Researcher: The target is uridine kinase from Clostridium sp.

Target sequence: MSESINKTTLSCKTNPAYKNYFQIFSHIDELLRANKTVTIAIEGPSGSGKSSLASIIKSIYDCNVFHMDDFFLSNDAKTKERLSEPGGNVDYFRFKKEVSDNLKLDKPFRYQLFSCKLGELTDFVCVSPKNLNIIEGVYSLHPTFDNIYDLKIFLSIDEENQLNRILKRNGEFMLQRFKNEWIPLENNYFTKLNISSKCDLVIMTQ

Starting binder: NIKEAQKILKKLAKLILKLIRKYRNKEKFDKEDLEELQELLAELKRVKPYVDDEELKEEFAIVEALAEYIIEIIIEELR

Computed backbone of the complex, before any changes:
């Protein structure tokens, strides 16, 4: 049976990204009807709008949001050898142990925050179980825990727009840190592990 | 005012989800659905120039894109 959304609806000169956002919410709703617990990845380069999309979903749905930025490896453990691993700057075993292994246990749990400012682990976050869990951030699809997802979303952005967004949000000093350090690590991860091809939806953002 | 902009964003996002659900359930859109969506989108566009927060601007862009797409669907269905 053909899809209720047909070609005539899409024949207008609309940006294809509009359809993809529509599909995200439709997919979430369908998954929540079919499953007790739904877990979603929002992956993509820094500056692509991952946290903004997660925020909109959280404003509509009662959900947990987990940020991969809270799970970076401590500065002392960031050896040259470790950083040469695709995704090596994330503490992927800690994320697995503290978050992904707990998502379907239907009981409260805790995870520890990494502070980029302090370069170390800090306070704990207490989590109540919810039917919808969003994991947003670069490295969300690290192979150590990528089997937990019901929906995998990749937000793509061209380099010029990426750098402009980072500049506006973080300023010039931080932009140079992103350009010289973090973006190359992200790109190595995306390329070596074929991350976007593993996603169910790929959205080009502007 | 950021709090006012966030309220409008949330109202529009919830309306969008309601309309997506109507579409999936093969319920017909009516003129009131279109009018409500257009009114909230106009409100969001009215406050948009006064928003300085970069994250909120990104959220606005996503919700505007969704609203415009759904408006096109409704207009085509009402033809």
């Amino acid at each position: 049976m053909s899809e209720s959304i047909n070609k005539t609806t899409l024949s207008c000169k609309t940006n294809p990204a509009y359809k993809n956002y529509f599909q995200i919410f439709s997919h979430i709703d369908e998954l929540l009807r079919a499953n007790k617990t739904v877990t979603i990845a929002i992956e993509g380069p820094s500056g692509s709008g991952k946290s903004s999309l997660a925020s909109i979903i959280k404003s509509i749905y009662d959900c947990n949001v987990f940020h991969m930025d809270d799970f970076f490896l401590s500065n002392d453990a960031k050896t040259k050898e470790r950083l040469s691993e695709p995704g090596g700057n994330v503490d992927y075993f800690r994320f697995k142990k503290e978050v992904s292994d707990n998502l379907k246990l239907d009981k409260p749990f805790r995870y520890q925050l990494f502070s980029c400012k302090l370069g170390e682990l800090t306070d704990f976050v207490c989590v109540s179980p919810k039917n919808l869990n969003i994991i947003e951030g670069v490295y969300s699809l690290h192979p150590t825990f990528d089997n937990i997802y019901d929906l995998k979303i990749f937000l793509s952005i061209d380099e010029e727009n990426q750098l402009n967004r980072i500049l506006k949000r973080n300023g010039e000093f931080m932009l140079q840190r992103f350009k010289n350090e973090w973006i190359p690590l992200e790109n190595n991860y995306f390329t070596k592990l074929n991350i976007s091809s593993k996603c169910d939806l790929v959205i080009m953002t502007q | 005012n950021i709090k006012e902009a966030q309220k409008i964003l949330k109202k529009l996002a919830k309306l969008i989800l309601k309309l997506i659900r109507k579409y999936r359930n093969k319920e017909k859109f009516d003129k009131e659905d279109l009018e409500e969506l257009q009114e909230l989108l106009a409100e969001l566009k009215r406050v948009k120039p006064y928003v300085d927060d970069e994250e909120l601007k990104e959220e606005f862009a996503i919700v505007e894109a969704l609203a415009e797409y759904i408006i096109e669907i409704i207009i085509e269905e009402l033809r």

Modeller: Every structure and binding outcome here is a computational prediction, not a measurement.

Researcher: With the starting binder as the reference, would you keep or drop E54D+E59A?

Modeller: Drop it; predicted binding suffers badly. On binder helix 3, the shorter Asp54 loses contact with target Lys168 and Arg169. Ala59 still meets target Ile56 but gives up Ser52 and a hydrogen bond to Ser55. Either mutation could be responsible.

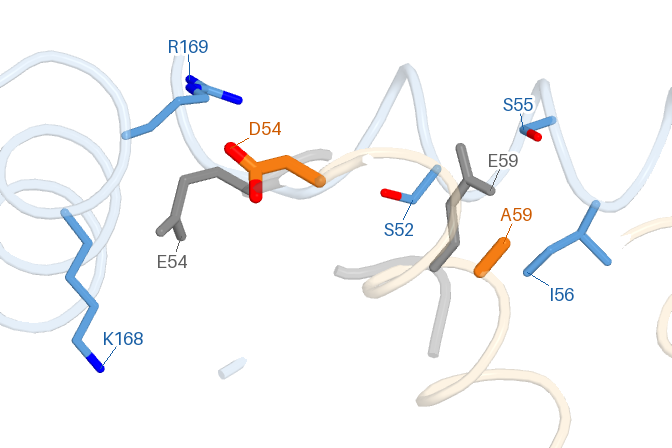
E54D+E59A near target Ser52, Ser55, Ile56, Lys168 and Arg169, with old side chains gray, new ones orange and target residues blue. These views use one predicted model apiece and draw its polar contacts as dashes; the discussion ignores those that don't recur across predictions.

Researcher: Explain what E59R+Y69G does to binding.

Modeller: It impairs predicted binding. Binder Arg59 preserves the glutamate's contacts. Binder Tyr69, however, lay against target Leu10, Tyr18, Lys19 and Phe22, whereas glycine only grazes Tyr18. Losing the ring may matter, though this trial doesn't isolate it.

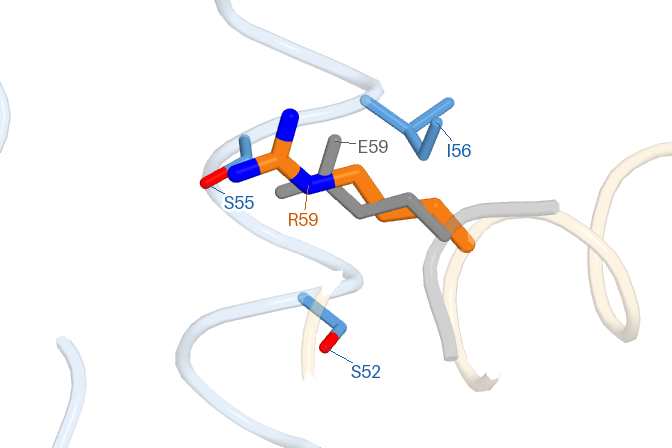
E59R beside target Ser52, Ser55 and Ile56.

Researcher: Does E59Y+Y69K make a better binder?

Modeller: No, a far worse one in the prediction, and the pose shifts. Binder Tyr59 leaves target Ser52 and hydrogen-bonds to Ser59 instead of Ser55. Binder Lys69 retains only target Tyr18, perhaps because a flexible, charged chain covers that aromatic patch poorly.

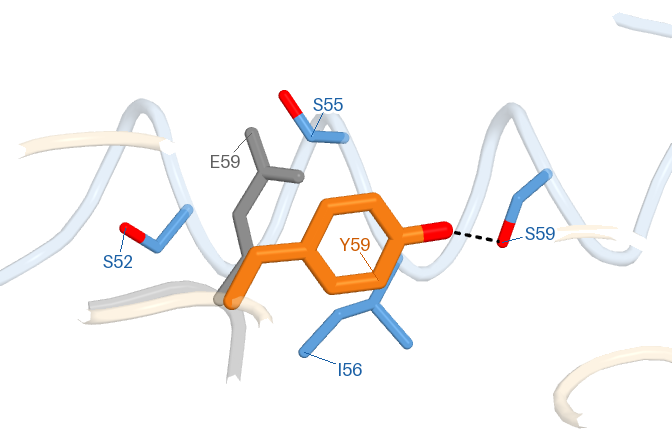
E59Y with target Ser52, Ser55, Ile56 and Ser59.

Researcher: What is the expected outcome of E54F+L66F?

Modeller: Binding is expected to fall sharply. Binder Phe54 adds target Arg165 to its neighbours, while Phe66 meets target Tyr21, Phe22 and Phe25, as leucine did. Binder Glu58 switches its salt bridge from target Arg169 to Arg165, and binder Ile62 loses target Leu53. The added bulk may disturb how helix 3 sits.

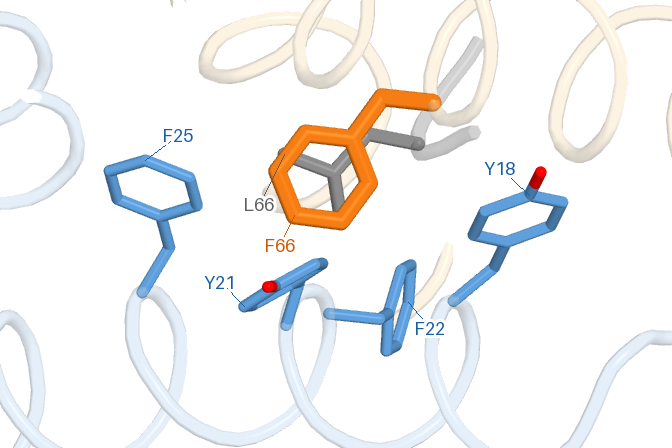
L66F among target Tyr18, Tyr21, Phe22 and Phe25.

Researcher: My colleague thinks L17F+E54D binds more poorly than the reference. Is that true?

Modeller: Yes, the prediction agrees. On binder helix 1, Phe17 keeps target Ile60 and Tyr61 and adds Asp29, against which binder Arg21 stops packing. Binder Asp54 forms a salt bridge with target Lys168 but loses Arg169. The mutations' effects can't be separated.

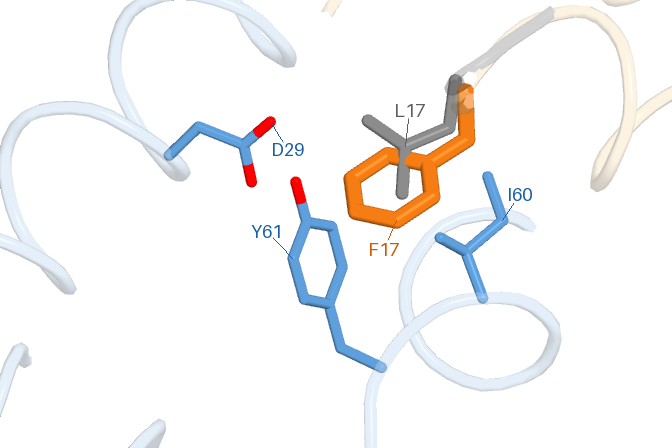
L17F beside target Asp29, Ile60 and Tyr61.

Researcher: Is E72Q worth synthesizing for tighter binding?

Modeller: Probably not; predicted binding looks unchanged. Binder Gln72 lets go of target Thr14, and binder Tyr69 of target Leu10, suggesting these loop contacts contribute little.

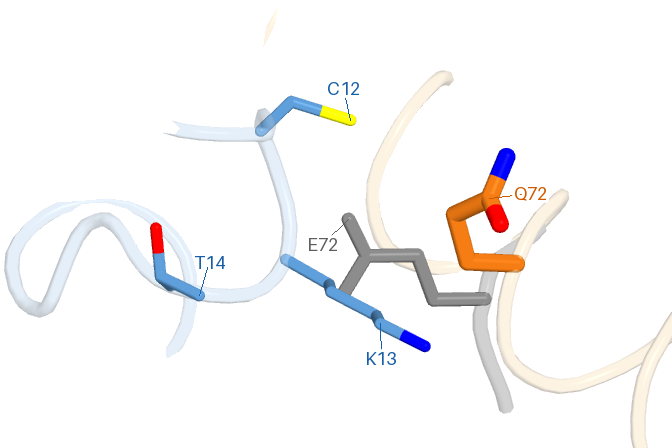
E72Q near target Cys12, Lys13 and Thr14.

Researcher: Would you keep or drop A65S?

Modeller: Keep it; predicted binding improves, making this the reference. Binder Ser65 rests against target Tyr18, as alanine did. Its hydroxyl makes no evident new interface bond, so the contacts don't explain the gain.

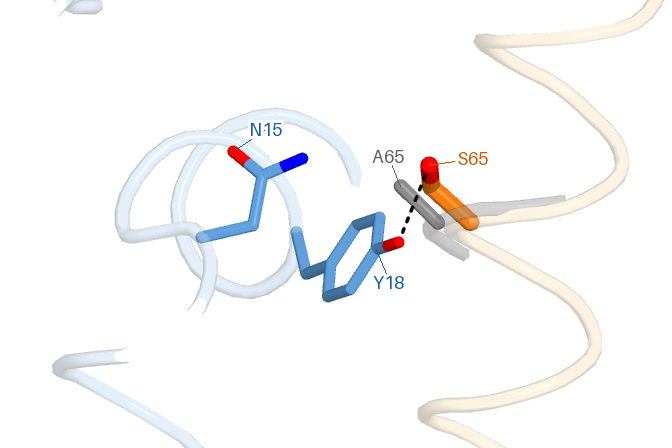
A65S near target Asn15 and Tyr18.

Researcher: What does K10Y+I62F do to binding?

Modeller: It greatly impairs modelled binding. Binder Tyr10 settles against target Ser59, which lysine only brushed. Binder Phe62 keeps target Tyr21 but exchanges Ser52 and Leu53 for Ile56, and binder Arg24 and Ile73 lose contacts too. The ring may fit poorly where branched isoleucine sat, though Tyr10 could share the blame.

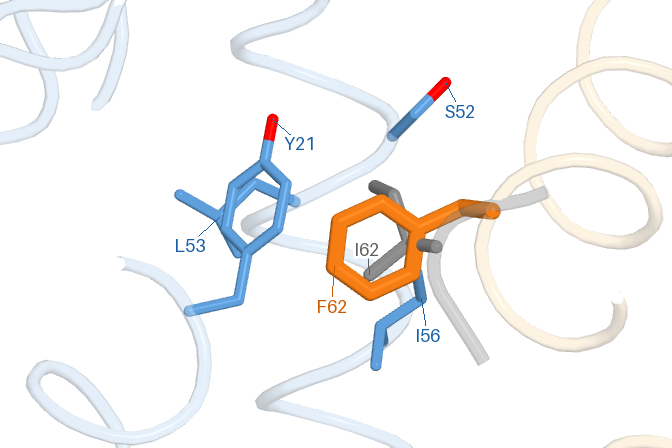
I62F among target Tyr21, Ser52, Leu53 and Ile56.

Researcher: Does E59Q+I70V make a better binder?

Modeller: Yes, it is predicted to, and it becomes the reference. Binder Gln59 stays against target Ser52 and Ile56, while the hydrogen bond to Ser55 passes to binder Glu55. The smaller Val70 still reaches target Phe22. Removing a charge while preserving shape beside hydrophobic Ile56 might help, but neither mutation is isolated.

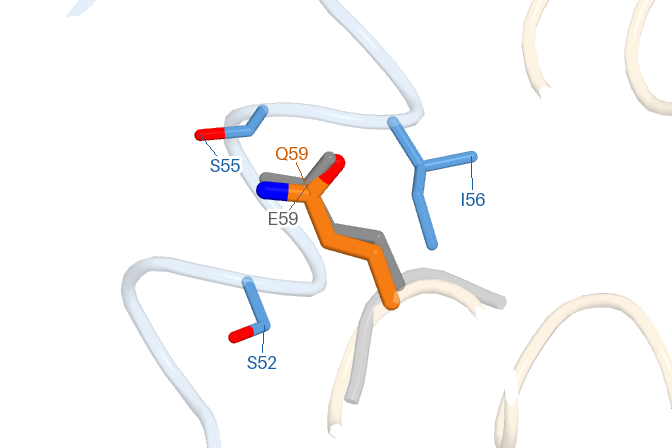
E59Q beside target Ser52, Ser55 and Ile56.

Researcher: What should I expect from R24Y+S65G?

Modeller: Improved predicted binding, so both mutations join the reference. Binder Arg24 touched target Ser26 and Glu30, near the similarly charged Arg33. Tyr24 avoids that likely repulsion, lies against target Ser26 and hydrogen-bonds to Asp29. Binder Gly65 hardly meets target Tyr18, which now hydrogen-bonds to the backbone of binder Ala61. Either change could supply the gain.

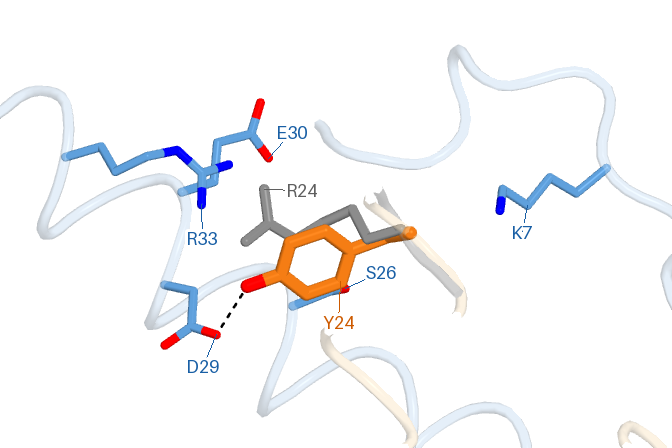
R24Y with target Ser26, Asp29, Glu30 and Arg33.

Researcher: My colleague expects I16V+Y23L to bind more poorly than the reference. Do you agree?

Modeller: Yes, computed binding is weaker. Binder position 16 has no stable target contact before or after, and Leu23 touches target Phe22 as tyrosine did. The contacts alone don't explain the loss.

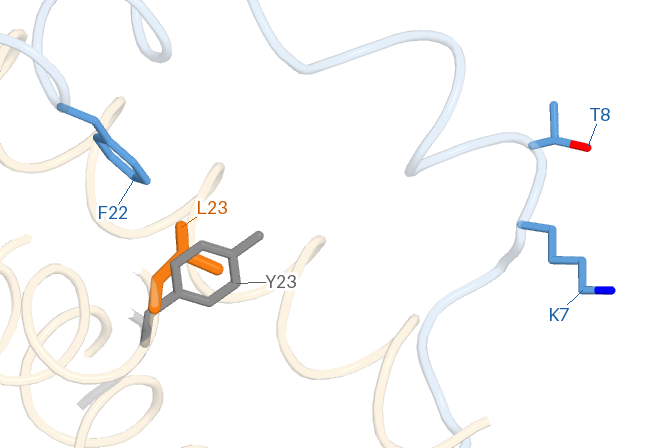
Y23L near target Lys7, Thr8 and Phe22.

Researcher: If I want tighter binding, is K14A worth making?

Modeller: Probably not; predicted binding is about the same. Binder Ala14 largely loses the lysine's contact with target Ile60, but binder Ala13 picks that residue up, possibly compensating.

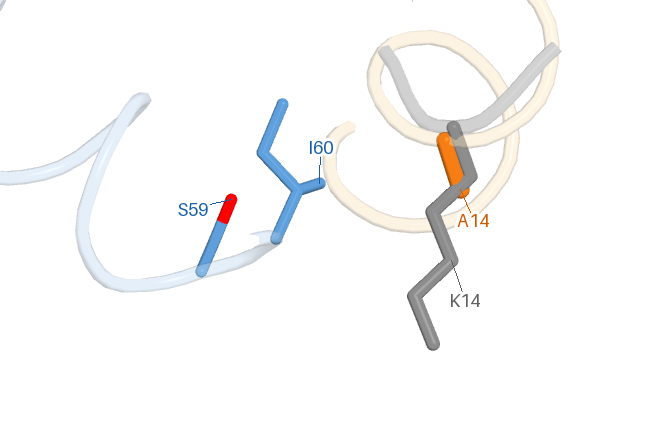
K14A beside target Ser59 and Ile60.

Researcher: Would you keep or drop K14A+I20V?

Modeller: Either way; predicted binding hardly shifts, and the reference stays. Binder Ala13 again takes over at target Ile60, while Val20 reaches target Phe22 and Phe25 just as isoleucine did.

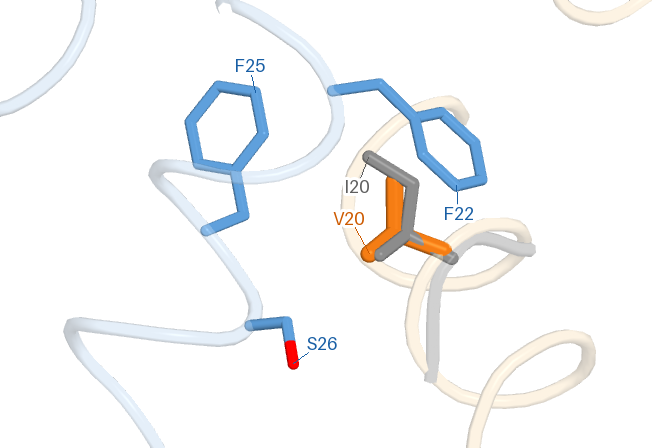
I20V with target Phe22, Phe25 and Ser26.

Researcher: Explain the effect of E58D+E64Q.

Modeller: It leaves predicted binding essentially unchanged. The shorter binder Asp58 loses a hydrogen bond to target Ser52 and the salt bridge to Arg169, while binder position 64 stays off the interface. Those polar bonds may be worth little against competing water.

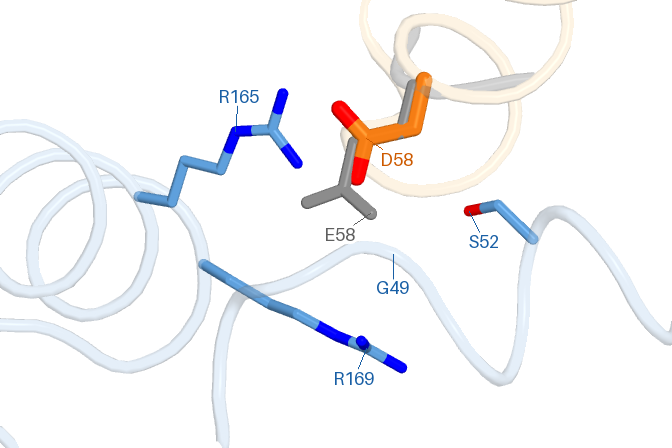
E58D near target Gly49, Ser52, Arg165 and Arg169.

Researcher: Does I20V alone make a better binder?

Modeller: No, it is predicted to be no different. Binder Val20 retains target Phe22 and Phe25, so isoleucine's extra carbon seems dispensable.

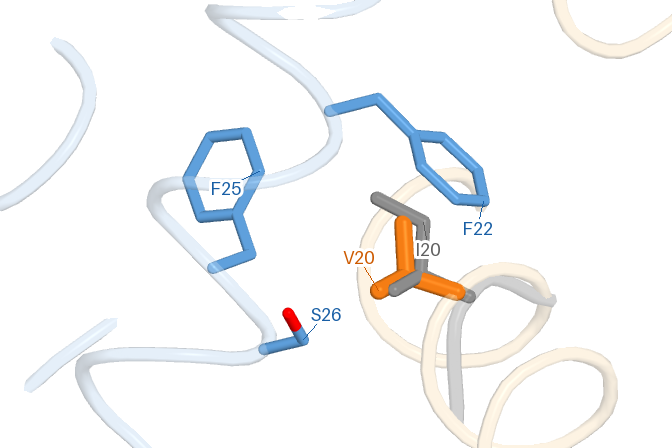
I20V beside target Phe22, Phe25 and Ser26.

Researcher: What is the expected outcome of L66Q+Y69F?

Modeller: Greatly diminished predicted binding. Binder Gln66 hydrogen-bonds to the backbone of target Tyr21 and keeps Phe25 but loses Phe22. Binder Phe69 keeps target Phe22 but loses Tyr18 and Lys19. Burying an amide among aromatic rings is plausibly costly, though the missing tyrosine hydroxyl may also matter.

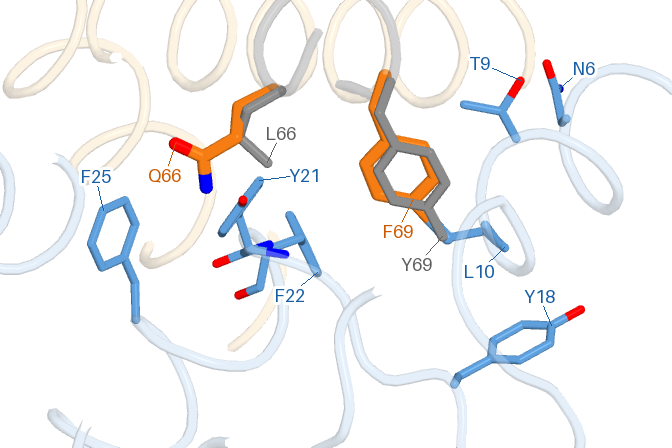
L66Q+Y69F among target Tyr18, Tyr21, Phe22 and Phe25.

Researcher: Does I20V+E55F bind more poorly than the reference, as my colleague thinks?

Modeller: No, modelled binding is comparable. Binder Val20 keeps its contacts. Binder Glu55 hydrogen-bonded to target Ser52 and Ser55 and touched Arg169; phenylalanine instead lies across Ser51, Ser52 and Ser55. Binder Gln59 takes up the bond to target Ser55, perhaps evening the trade.

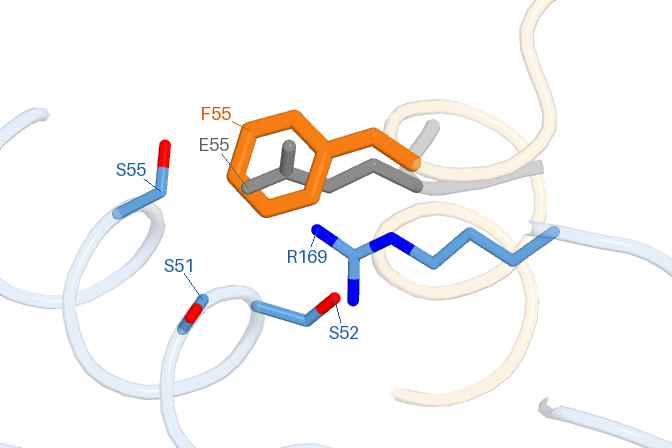
E55F with target Ser51, Ser52, Ser55 and Arg169.

Researcher: Is I16V alone worth synthesizing for tighter binding?

Modeller: Probably not; predicted binding looks unchanged, and neither side chain holds a target contact. This points to Y23L as the cause of the I16V+Y23L loss, perhaps because target Phe22 prefers an aromatic partner there.

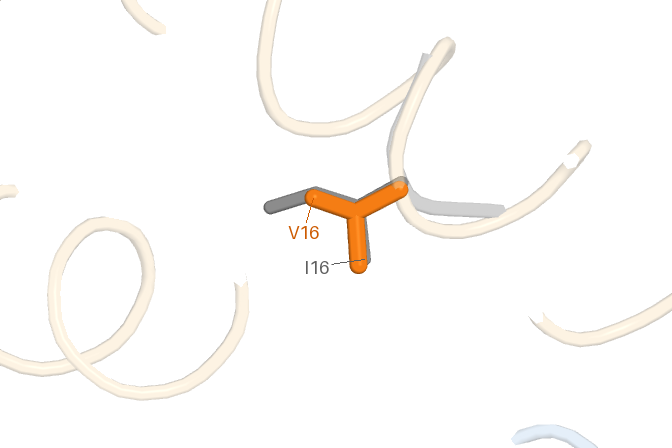
I16V, with no target residue close enough to draw.

Researcher: Which design is best overall?

Modeller: The one carrying R24Y+E59Q+A65G+I70V. It is predicted to bind far better than the start, with a confidently modelled interface.

Final binder: NIKEAQKILKKLAKLILKLIRKYYNKEKFDKEDLEELQELLAELKRVKPYVDDEELKEQFAIVEGLAEYVIEIIIEELR

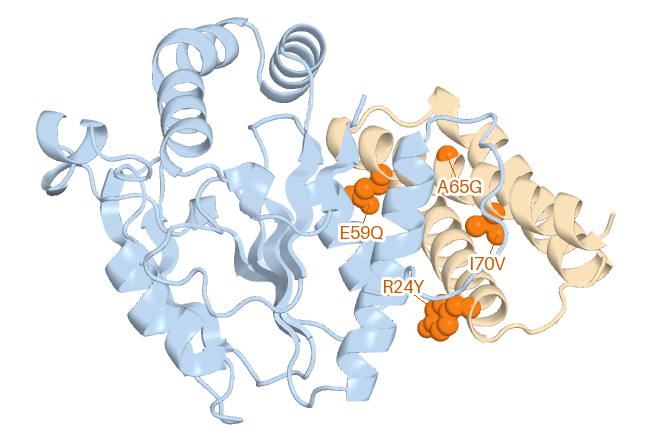
The final complex, with the target pale blue, the binder pale orange and side chains that differ from the start as orange spheres.

Researcher: What does this target want from a binder?

Modeller: The predictions favor hydrophobic cover over target Tyr21, Phe22, Phe25, Ile56 and Ile60. The binder supplies it with aliphatic Leu17, Ile20, Ile62, Val63, Leu66, Val70 and Ile73, alongside aromatic Tyr23 and Tyr69. Valine also serves at position 20.

Around that core, they favor a small binder residue at 65, facing target Tyr18: serine helps alone, and glycine accompanies a further gain. They also favor neutral, polar binder residues at 24 and 59, with tyrosine bonding to target Asp29 and glutamine beside target Ile56, though both arrive in paired mutations. The polar side chains at binder positions 55, 58 and 72 look more negotiable.

The predictions discourage leucine at binder position 23. With the caution that paired mutations share the blame, they also discourage phenylalanine at 17, 62 or 66, glutamine at 66, and replacing Glu54 or Tyr69.